A cysteine on a loop of the target, a lead, cadmium, zinc and mercury transporting ATPase (copper-translocating P-type ATPase), lay at the heart of the site. The binder was an antibody Fv whose heavy chain gathered around this loop, while its light chain rested against a neighboring helix. All structures here were modeled, so every effect on binding is a prediction rather than a measurement.

Target sequence: MTDQRPATTVKDPVCGMDVDPATAKHATEYQGQNDYFCSLMCRKAFEDNPGQYLGRQDAGPTASR

Starting Fv: VH: QVQLVQSGAEVKKPGASVKVSCKASGYTFTSYLLNWMRQAPGQGLEWMGWISPYYRTPTYADKFQGRVTFTLDTSISTAYMELSRLRSDDTAVYYCARLNLGEDVPGFDKWGQGTLVTVSS VL: DVVMTQSPLSLPVTLGQPASISCRSSQSVVDDFGEKFLHWYLQKPGQSPQLLIYLASNRFWGVPDRFSGSGSGTDFTLKISRVEAEDVGVYYCMQFYFLPPTFGQGTKLEIK

Structure prediction before any mutation:
């Protein structure tokens, strides 16, 4: 499912905070997918190791138990 | 009122491990990165890494990679830091701190009270 | 890692007098939008650190207006306009533009 279209918010793949894609100051594109970040540091963490963070926007707080 | 409450002081021998807990209250635990810092006696602060409570995934500072493990129990809003193969220069006060990365107030805006870990033979 | 250098390391001050603490980073901590990822913390005796100033110049909630921060690039300053007894402790600057975040070595402020 690619329900990543900007509606209201998406999740920062590093920290899990809600981010509004329409107003986000920090974003990157990786392998055809846009990711949005609450902060510069989350974007830098993602760019340093994207594979660690890929696909997380579909995961909830208990997904990795 | 936001609180981070840590487990009590520990005395360990070289080669052992220590596990420090940090219980959060007064805020949504999954909305902030939880960080660990340490402070050796009479010295400055050193960042050890963070964990996302939302994703349950850590990022470790290079110096500690391979020796430190961050875990969580989200049902009780508690984070854990375990440091293995202890040596005397690991003697320090260990702090957890909440990281606010949002546009309101970036930085470590709440800290635990600290946990003294003493490593001596 | 970015090295943060504070001066002075020891700062004895008479009550009611101003104080100034310098922090220099080994690399610029200012982003493309002009945000300055330099923060100041106070560690009072026997306590954990507390946030004073974030993004170089913004006072955290509850911080008195006698505290101010300034600077850009690699050079930053924390000022206290009139030192009070409750201001005693160790002051740290911290950069969080680069991972890992790094702290200065601290400035111990004492009443003389």

The loop ran from P13 to that cysteine, C15, and the helix presented L40, M41, K44 and A45. Binder residues are marked heavy or light and numbered sequentially along each chain; unmarked residues belong to the target.

## Variant 1

Heavy T57I/light F33N replaced a threonine that hydrogen-bonded to R56 and a phenylalanine without a steady contact. Per the model, binding moved neither up nor down, and the starting design remained the running best. Heavy I57 still lay against R56 but had no hydroxyl to bond with it, and heavy S52 lost its bond to the C15 backbone. Neither bond appeared essential.

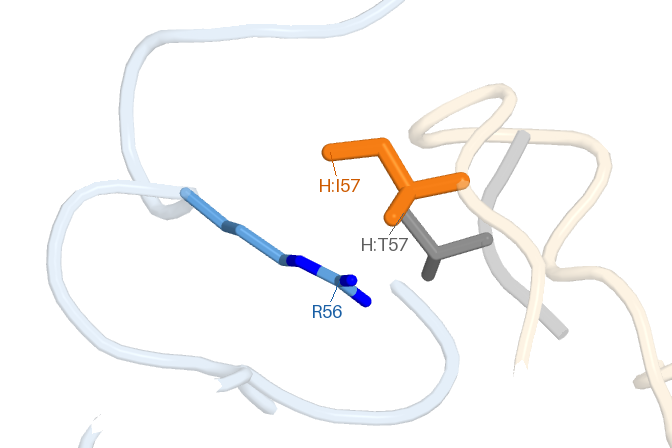
Heavy T57I beside R56, with the old side chain gray, the new one orange and the target blue. Each close-up shows one of several predicted models, with close polar atoms joined by dashes; the description keeps to bonds found in a majority of the models.

## Variant 2

Heavy L33R/light F37D put charges in place of the nonpolar side chains touching C15 and L40, respectively. The predicted interaction lost strength against the running best. No reliable pose emerged, but burying a charge against either nonpolar partner would plausibly be costly.

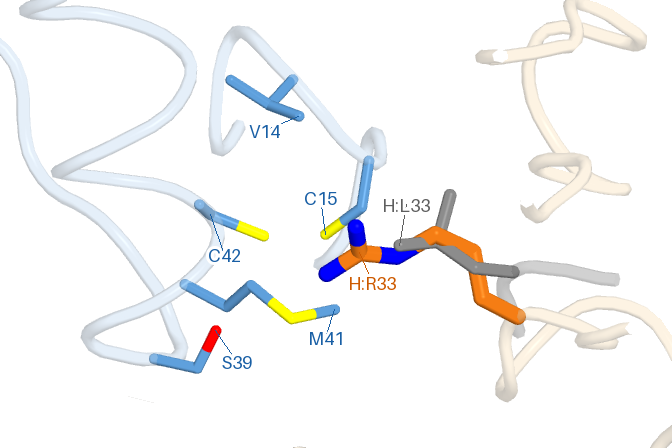
Heavy L33R among V14, C15, M41 and C42.

## Variant 3

Heavy Y55N/P106Q came with light F96M. The tyrosine had bonded to the D12 backbone and covered P13 through G16 and R56, the proline had no steady partner, and the phenylalanine touched M41. The variant was predicted to perform better against the target and became the running best.

Heavy N55 hydrogen-bonded to the backbones of P13 and Y53, light M96 stayed on M41, and heavy Q106 remained free. Heavy S52 switched its backbone bond from C15 to V14, heavy W50 bonded to Y53, and heavy L33 reached V14. A compact amide probably fitted the loop better than a bulky ring, although its effect was not isolated.

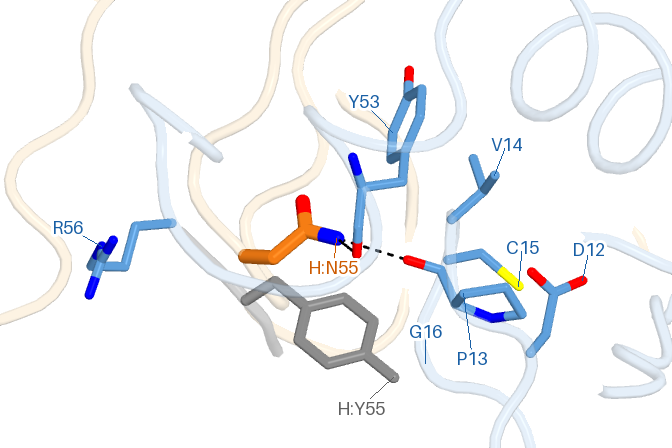
Heavy Y55N with D12 through G16, Y53 and R56.

## Variant 4

Heavy L33V/Y54L, with light F33Y, shortened the leucine on V14 and C15, removed the ring over K11, P13, C15 and G16, and altered a side chain grazing K25. The predicted verdict was a loss. The smaller heavy-chain residues may have covered the loop less well, but no dependable pose was available to show it.

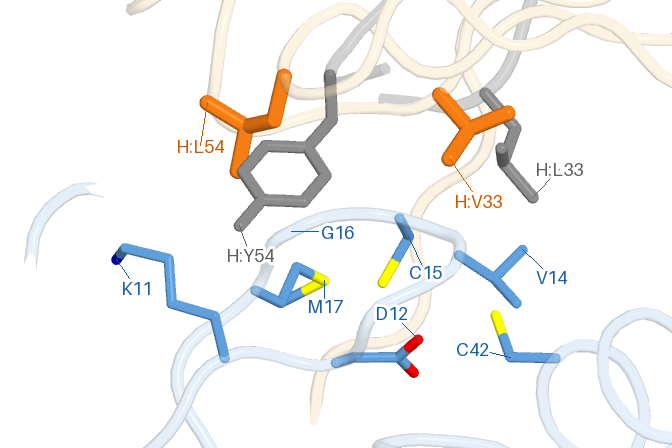
Heavy L33V/Y54L near K11, V14, C15 and G16.

## Variant 5

Heavy S31K/L33M changed a serine that brushed C15 and M17, and the leucine on V14 and C15. The model suggested that the Fv might well bind just as before, so the running best stood. Heavy M33 kept both contacts, as suited a flexible nonpolar substitute. Heavy K31 found no steady partner, and heavy N55 lost its bond to Y53.

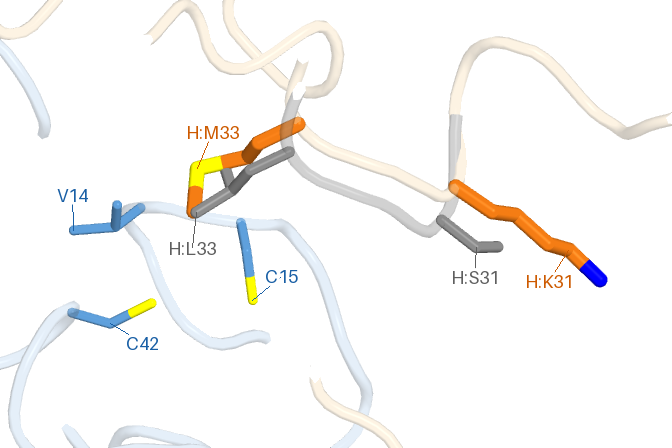
Heavy S31K/L33M with V14, C15 and C42.

## Variant 6

Heavy L101D/light L99D made acids of two leucines, the first touching S39 and the second M41 and A45. Modeled binding moved sharply downward relative to the running best. The Fv could not be placed with confidence; a likely cause was the cost of stripping water from carboxylates at uncharged surfaces.

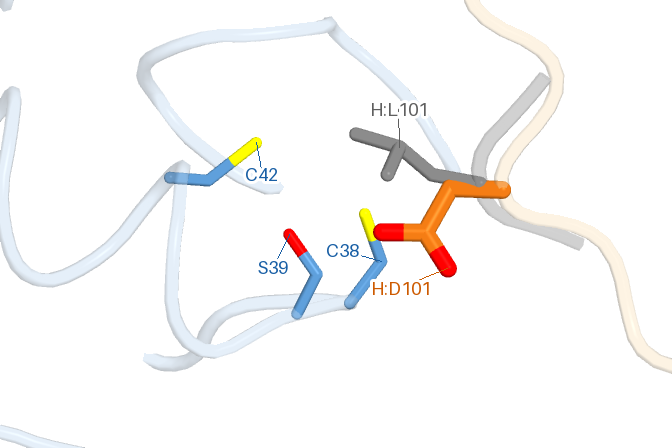
Heavy L101D, laid onto the earlier design's pose, with C38, S39 and C42.

## Variant 7

Heavy Y54D/T57Y/T59Y replaced the ring over K11 and the loop, a threonine against Q52 and Y53, and another bonded to Y53. The computed interaction kept the strength of the running best, which was retained.

In a shifted pose, heavy D54 met G16 and M17, heavy Y57 met R56, and heavy Y59 met A45. New backbone bonds from heavy S52 to C15 and heavy N55 to V14 may have offset the lost packing of heavy L33 and the lost bond of heavy W50.

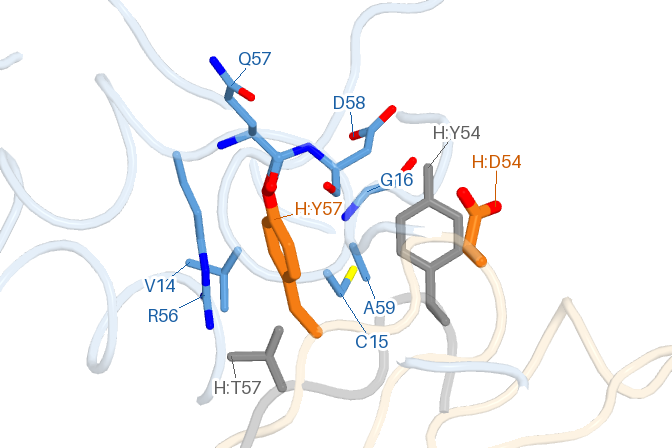
Heavy Y54D/T57Y with V14, C15, G16 and R56.

## Variant 8

Heavy T57I/G102P changed the threonine against Q52 and Y53 and a glycine with no steady contact. In the prediction, this variant outperformed the running best and succeeded it.

Heavy I57 kept both partners, heavy P102 reached M17, and heavy N55 gained a bond to the V14 backbone, though heavy W50 lost its bond to Y53. Both mutations added nonpolar surface, and proline may also have stiffened the third heavy-chain loop. Their shares could not be separated.

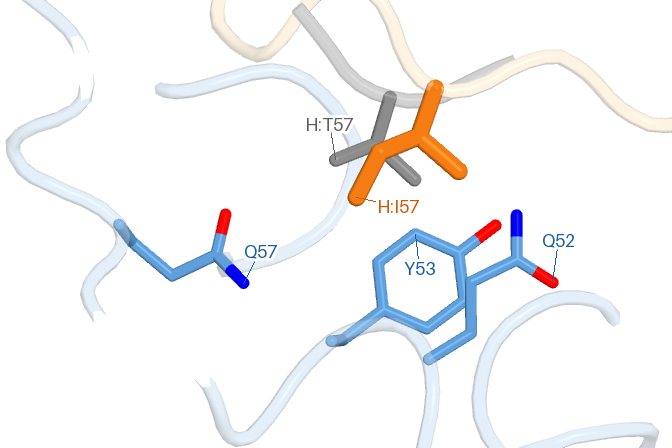
Heavy T57I beside Q52, Y53 and Q57.

## Variant 9

Heavy Y54H/N55D altered the tyrosine on C15 and G16 and the asparagine bonded to the P13 and V14 backbone. The computed verdict was a large loss, with no trustworthy pose. Unlike asparagine, an aspartate side chain cannot donate hydrogen bonds to backbone carbonyls, which offered one explanation, although the histidine may have contributed.

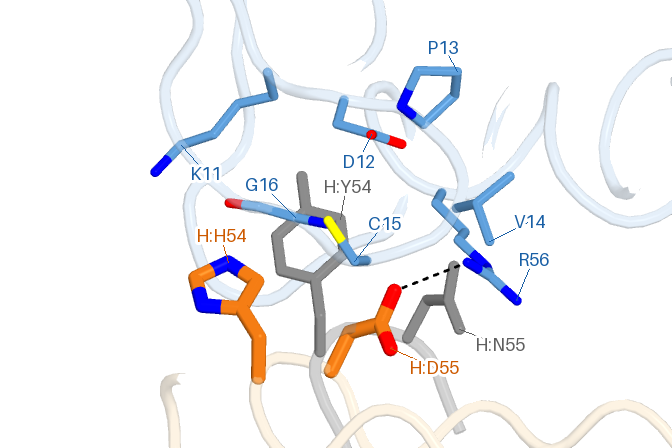
Heavy Y54H/N55D with K11 through G16 and R56.

## Variant 10

Heavy S52D/L101P came with light Y97R. The serine had bonded to the V14 backbone, the leucine touched C38 and S39, and the tyrosine lay on L40 while its backbone bonded to K44. By the prediction, the Fv might well bind far less avidly. Its placement was uncertain, and either new charge or the proline's backbone constraint could have been responsible.

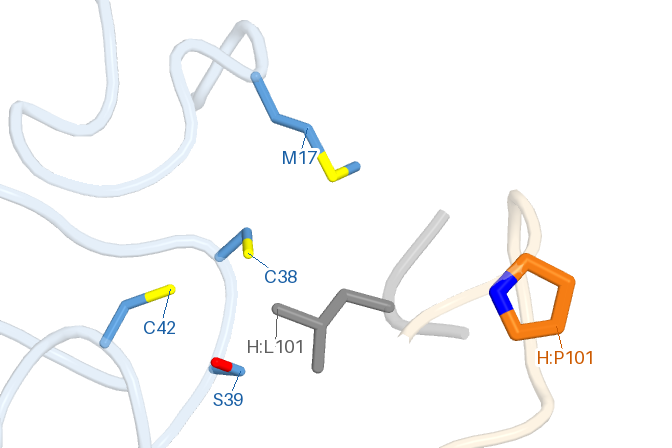
Heavy L101P, laid onto the earlier design's pose, with M17, C38, S39 and C42.

## Variant 11

Heavy S31G/light F98D replaced a serine that now had no steady contact and a phenylalanine that only skimmed M41. Per the model, binding moved upward, and both mutations were carried forward. Light D98 formed a salt bridge with K44, while heavy G31 engaged nothing. Trading an underused ring for a complementary charge seemed the likelier cause, though an indirect effect of the glycine remained possible.

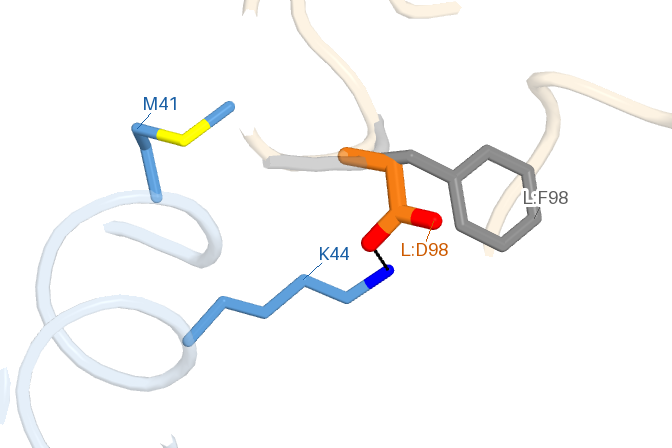
Light F98D with M41 and K44.

## Variant 12

Heavy S52H/Y54Q/Q106T changed the serine bonded to V14, the tyrosine over K11, P13, C15 and G16, and a glutamine just reaching S39 and L40. The modeled interaction lost much of its strength against the running best. No convincing pose was found. Histidine may have crowded the loop backbone where serine fitted, with the missing tyrosine perhaps adding to the cost.

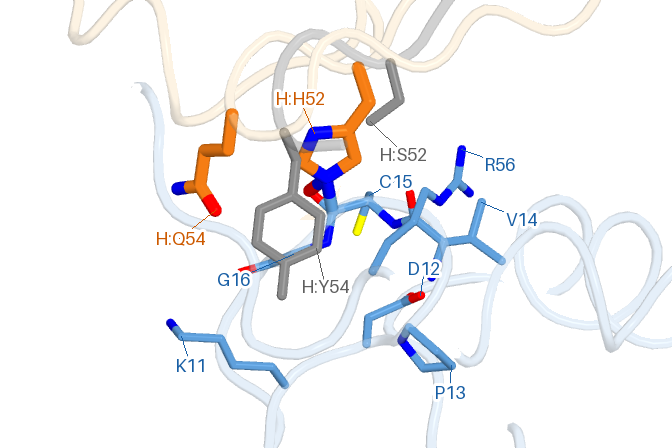
Heavy S52H/Y54Q with K11 through G16 and R56.

## Variant 13

Heavy N55I/L101A, with light Y97Q, removed the amide bonded to P13 and V14, the leucine on C15 and C38, and the ring on L40. The variant was predicted to perform far worse than the running best. Heavy I55 touched only Y53 and heavy A101 only C38, while light Q97 kept the backbone bond to K44 but left L40. Losses at three separate patches probably added up.

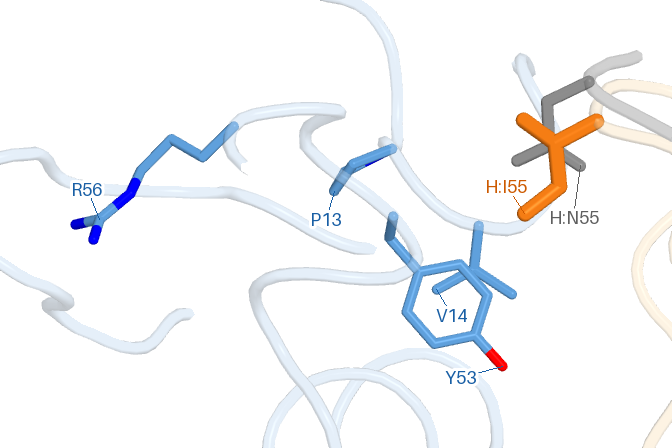
Heavy N55I with P13, V14, Y53 and R56.

## Variant 14

Heavy P102R/light F33N replaced the proline on M17 and the phenylalanine, which by now rested on K25. The model's verdict was a loss. Heavy R102 still reached M17, but light N33 scarcely met K25, and heavy L101 exchanged C15 for S39. A looser heavy-chain loop or thinner packing on the lysine could each have mattered.

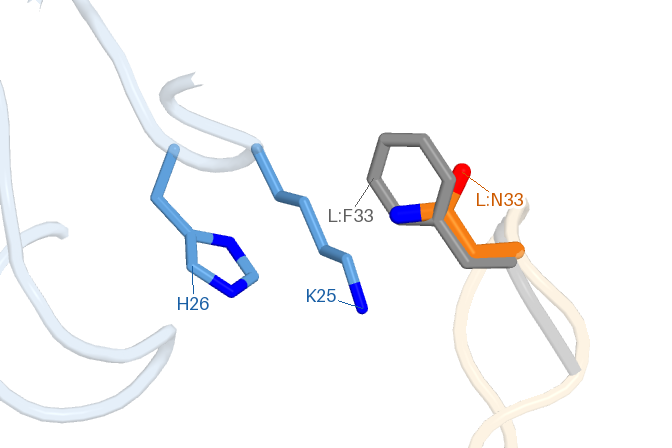
Light F33N beside K25 and H26.

## Variant 15

Heavy N55Y and light F33N/Y97F changed the asparagine bonded to P13 and V14 and the rings on K25 and L40. The prediction was that the Fv might well bind less avidly.

Heavy Y55 again spread across the loop and bonded to D12, and heavy P58 and heavy T59 gained bonds to Q52 and Y53. Light F97 preserved the tyrosine's contacts, whereas light N33 only grazed K25. The added contacts apparently did not repay the loss of the asparagine's bonds and the K25 packing.

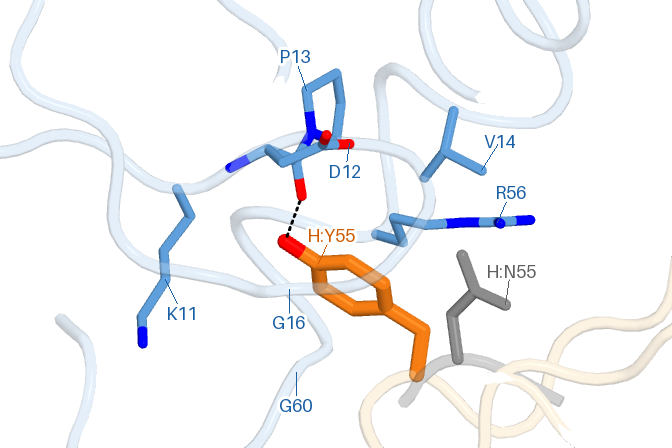
Heavy N55Y with D12, P13, V14, G16, R56 and G60.

## Variant 16

Heavy N55Y/N100D changed the same loop-bound asparagine and another that had no steady contact. Computed binding moved steeply downward from the running best. Heavy Y55 traded the P13 and V14 bonds for one to D12, and heavy S52 switched from V14 to C15. Heavy D100 found no partner, so the contacts did not readily explain why this drop exceeded the preceding one.

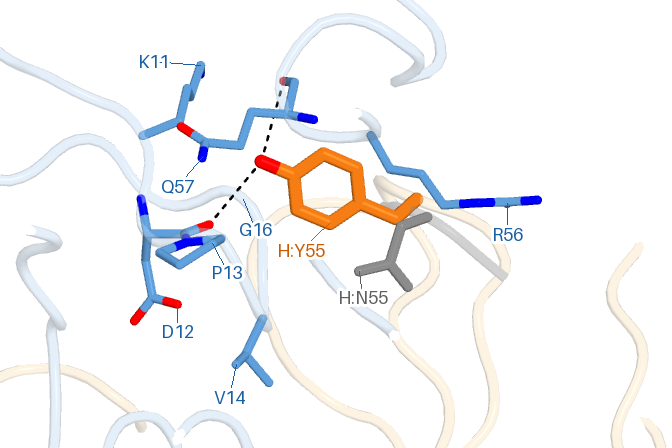
Heavy N55Y with D12, P13, V14, G16, R56 and Q57.

## Variant 17

Heavy N55I/L101W replaced the amide bonded to P13 and V14 and enlarged the leucine on C15 and C38. The predicted interaction weakened greatly against the running best. Heavy I55 lay along P13 through G16, and heavy W101 covered C15, C38, S39 and C42, but the amide's bonds were gone and heavy S52 again switched to C15. Broader packing seemed a poor substitute for that bonding pattern.

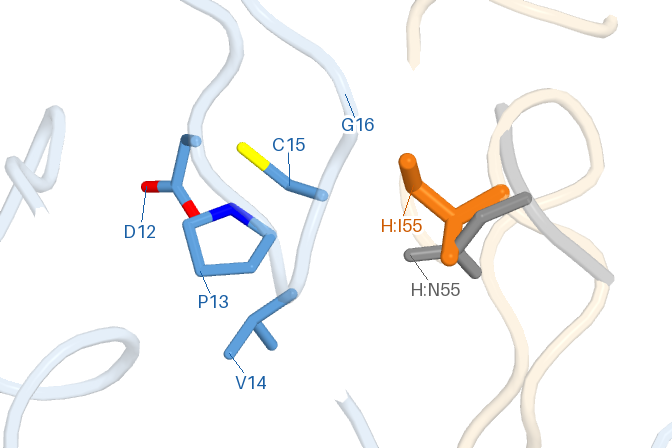
Heavy N55I, with the old binder laid onto the new pose, beside D12 through G16.

## Variant 18

Heavy I57T/P102R changed the isoleucine against Q52, Y53 and R56 and the proline on M17. In the model, the variant performed far worse than the running best.

Heavy T57 lost R56, while heavy R102 kept M17. Heavy N55 lost its V14 bond and heavy L101 left C15, although heavy W50 and heavy T59 gained bonds to Y53. Both variants carrying heavy P102R lost that C15 contact, suggesting that the proline helped position its neighbor.

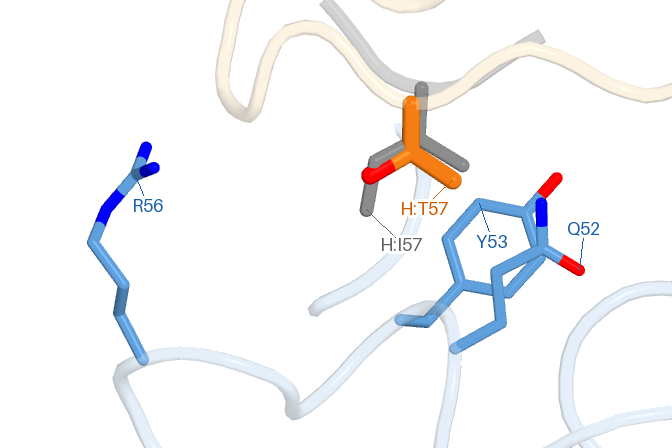
Heavy I57T with Q52, Y53 and R56.

## What the site favored

Variant 11 was the best overall, carrying heavy S31G/Y55N/T57I/G102P/P106Q and light F96M/F98D. It was predicted to bind far better than the starting Fv, with moderate confidence in the modeled interface.

Final Fv: VH: QVQLVQSGAEVKKPGASVKVSCKASGYTFTGYLLNWMRQAPGQGLEWMGWISPYNRIPTYADKFQGRVTFTLDTSISTAYMELSRLRSDDTAVYYCARLNLPEDVQGFDKWGQGTLVTVSS VL: DVVMTQSPLSLPVTLGQPASISCRSSQSVVDDFGEKFLHWYLQKPGQSPQLLIYLASNRFWGVPDRFSGSGSGTDFTLKISRVEAEDVGVYYCMQMYDLPPTFGQGTKLEIK

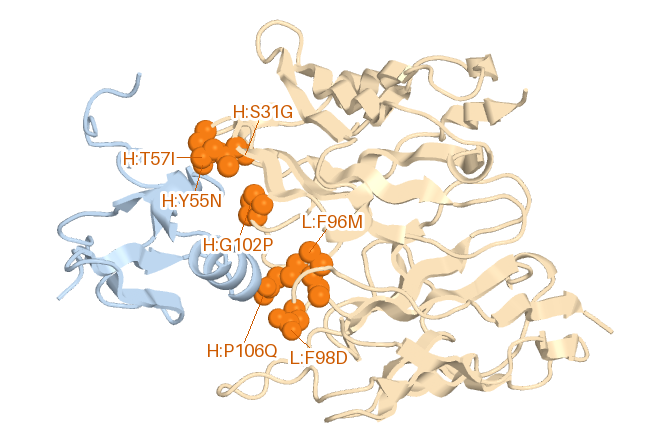
The final complex, with the target pale blue, the binder pale orange and side chains that differ from the start as orange spheres.

At the cysteine loop, the predictions favored small, neutral hydrogen-bonding side chains: heavy N55 for the P13 and V14 backbone, and heavy S52 for V14. Around these they favored nonpolar or aromatic cover, with heavy L33, heavy Y54 and heavy L101 on C15, heavy P102 on M17, and heavy I57 against Q52, Y53 and R56. Methionine was tolerated at heavy 33, as was aspartate at heavy 54 in a shifted pose.

Along the helix, they favored hydrophobic packing by light F37 and light Y97 on L40, and by heavy W50, light M96 and light L99 around M41, with an acid at light 98 to pair with K44. Light F33 added a contact with K25.

The changes to avoid, inferred from mutations that always came in combination, were charges on the leucine positions and on the rings facing L40, a bulky or acidic residue at heavy 52, arginine at heavy 102, and every replacement tried for heavy N55 or heavy L101. The predictions favored well-matched bonds to the loop backbone over sheer breadth of contact.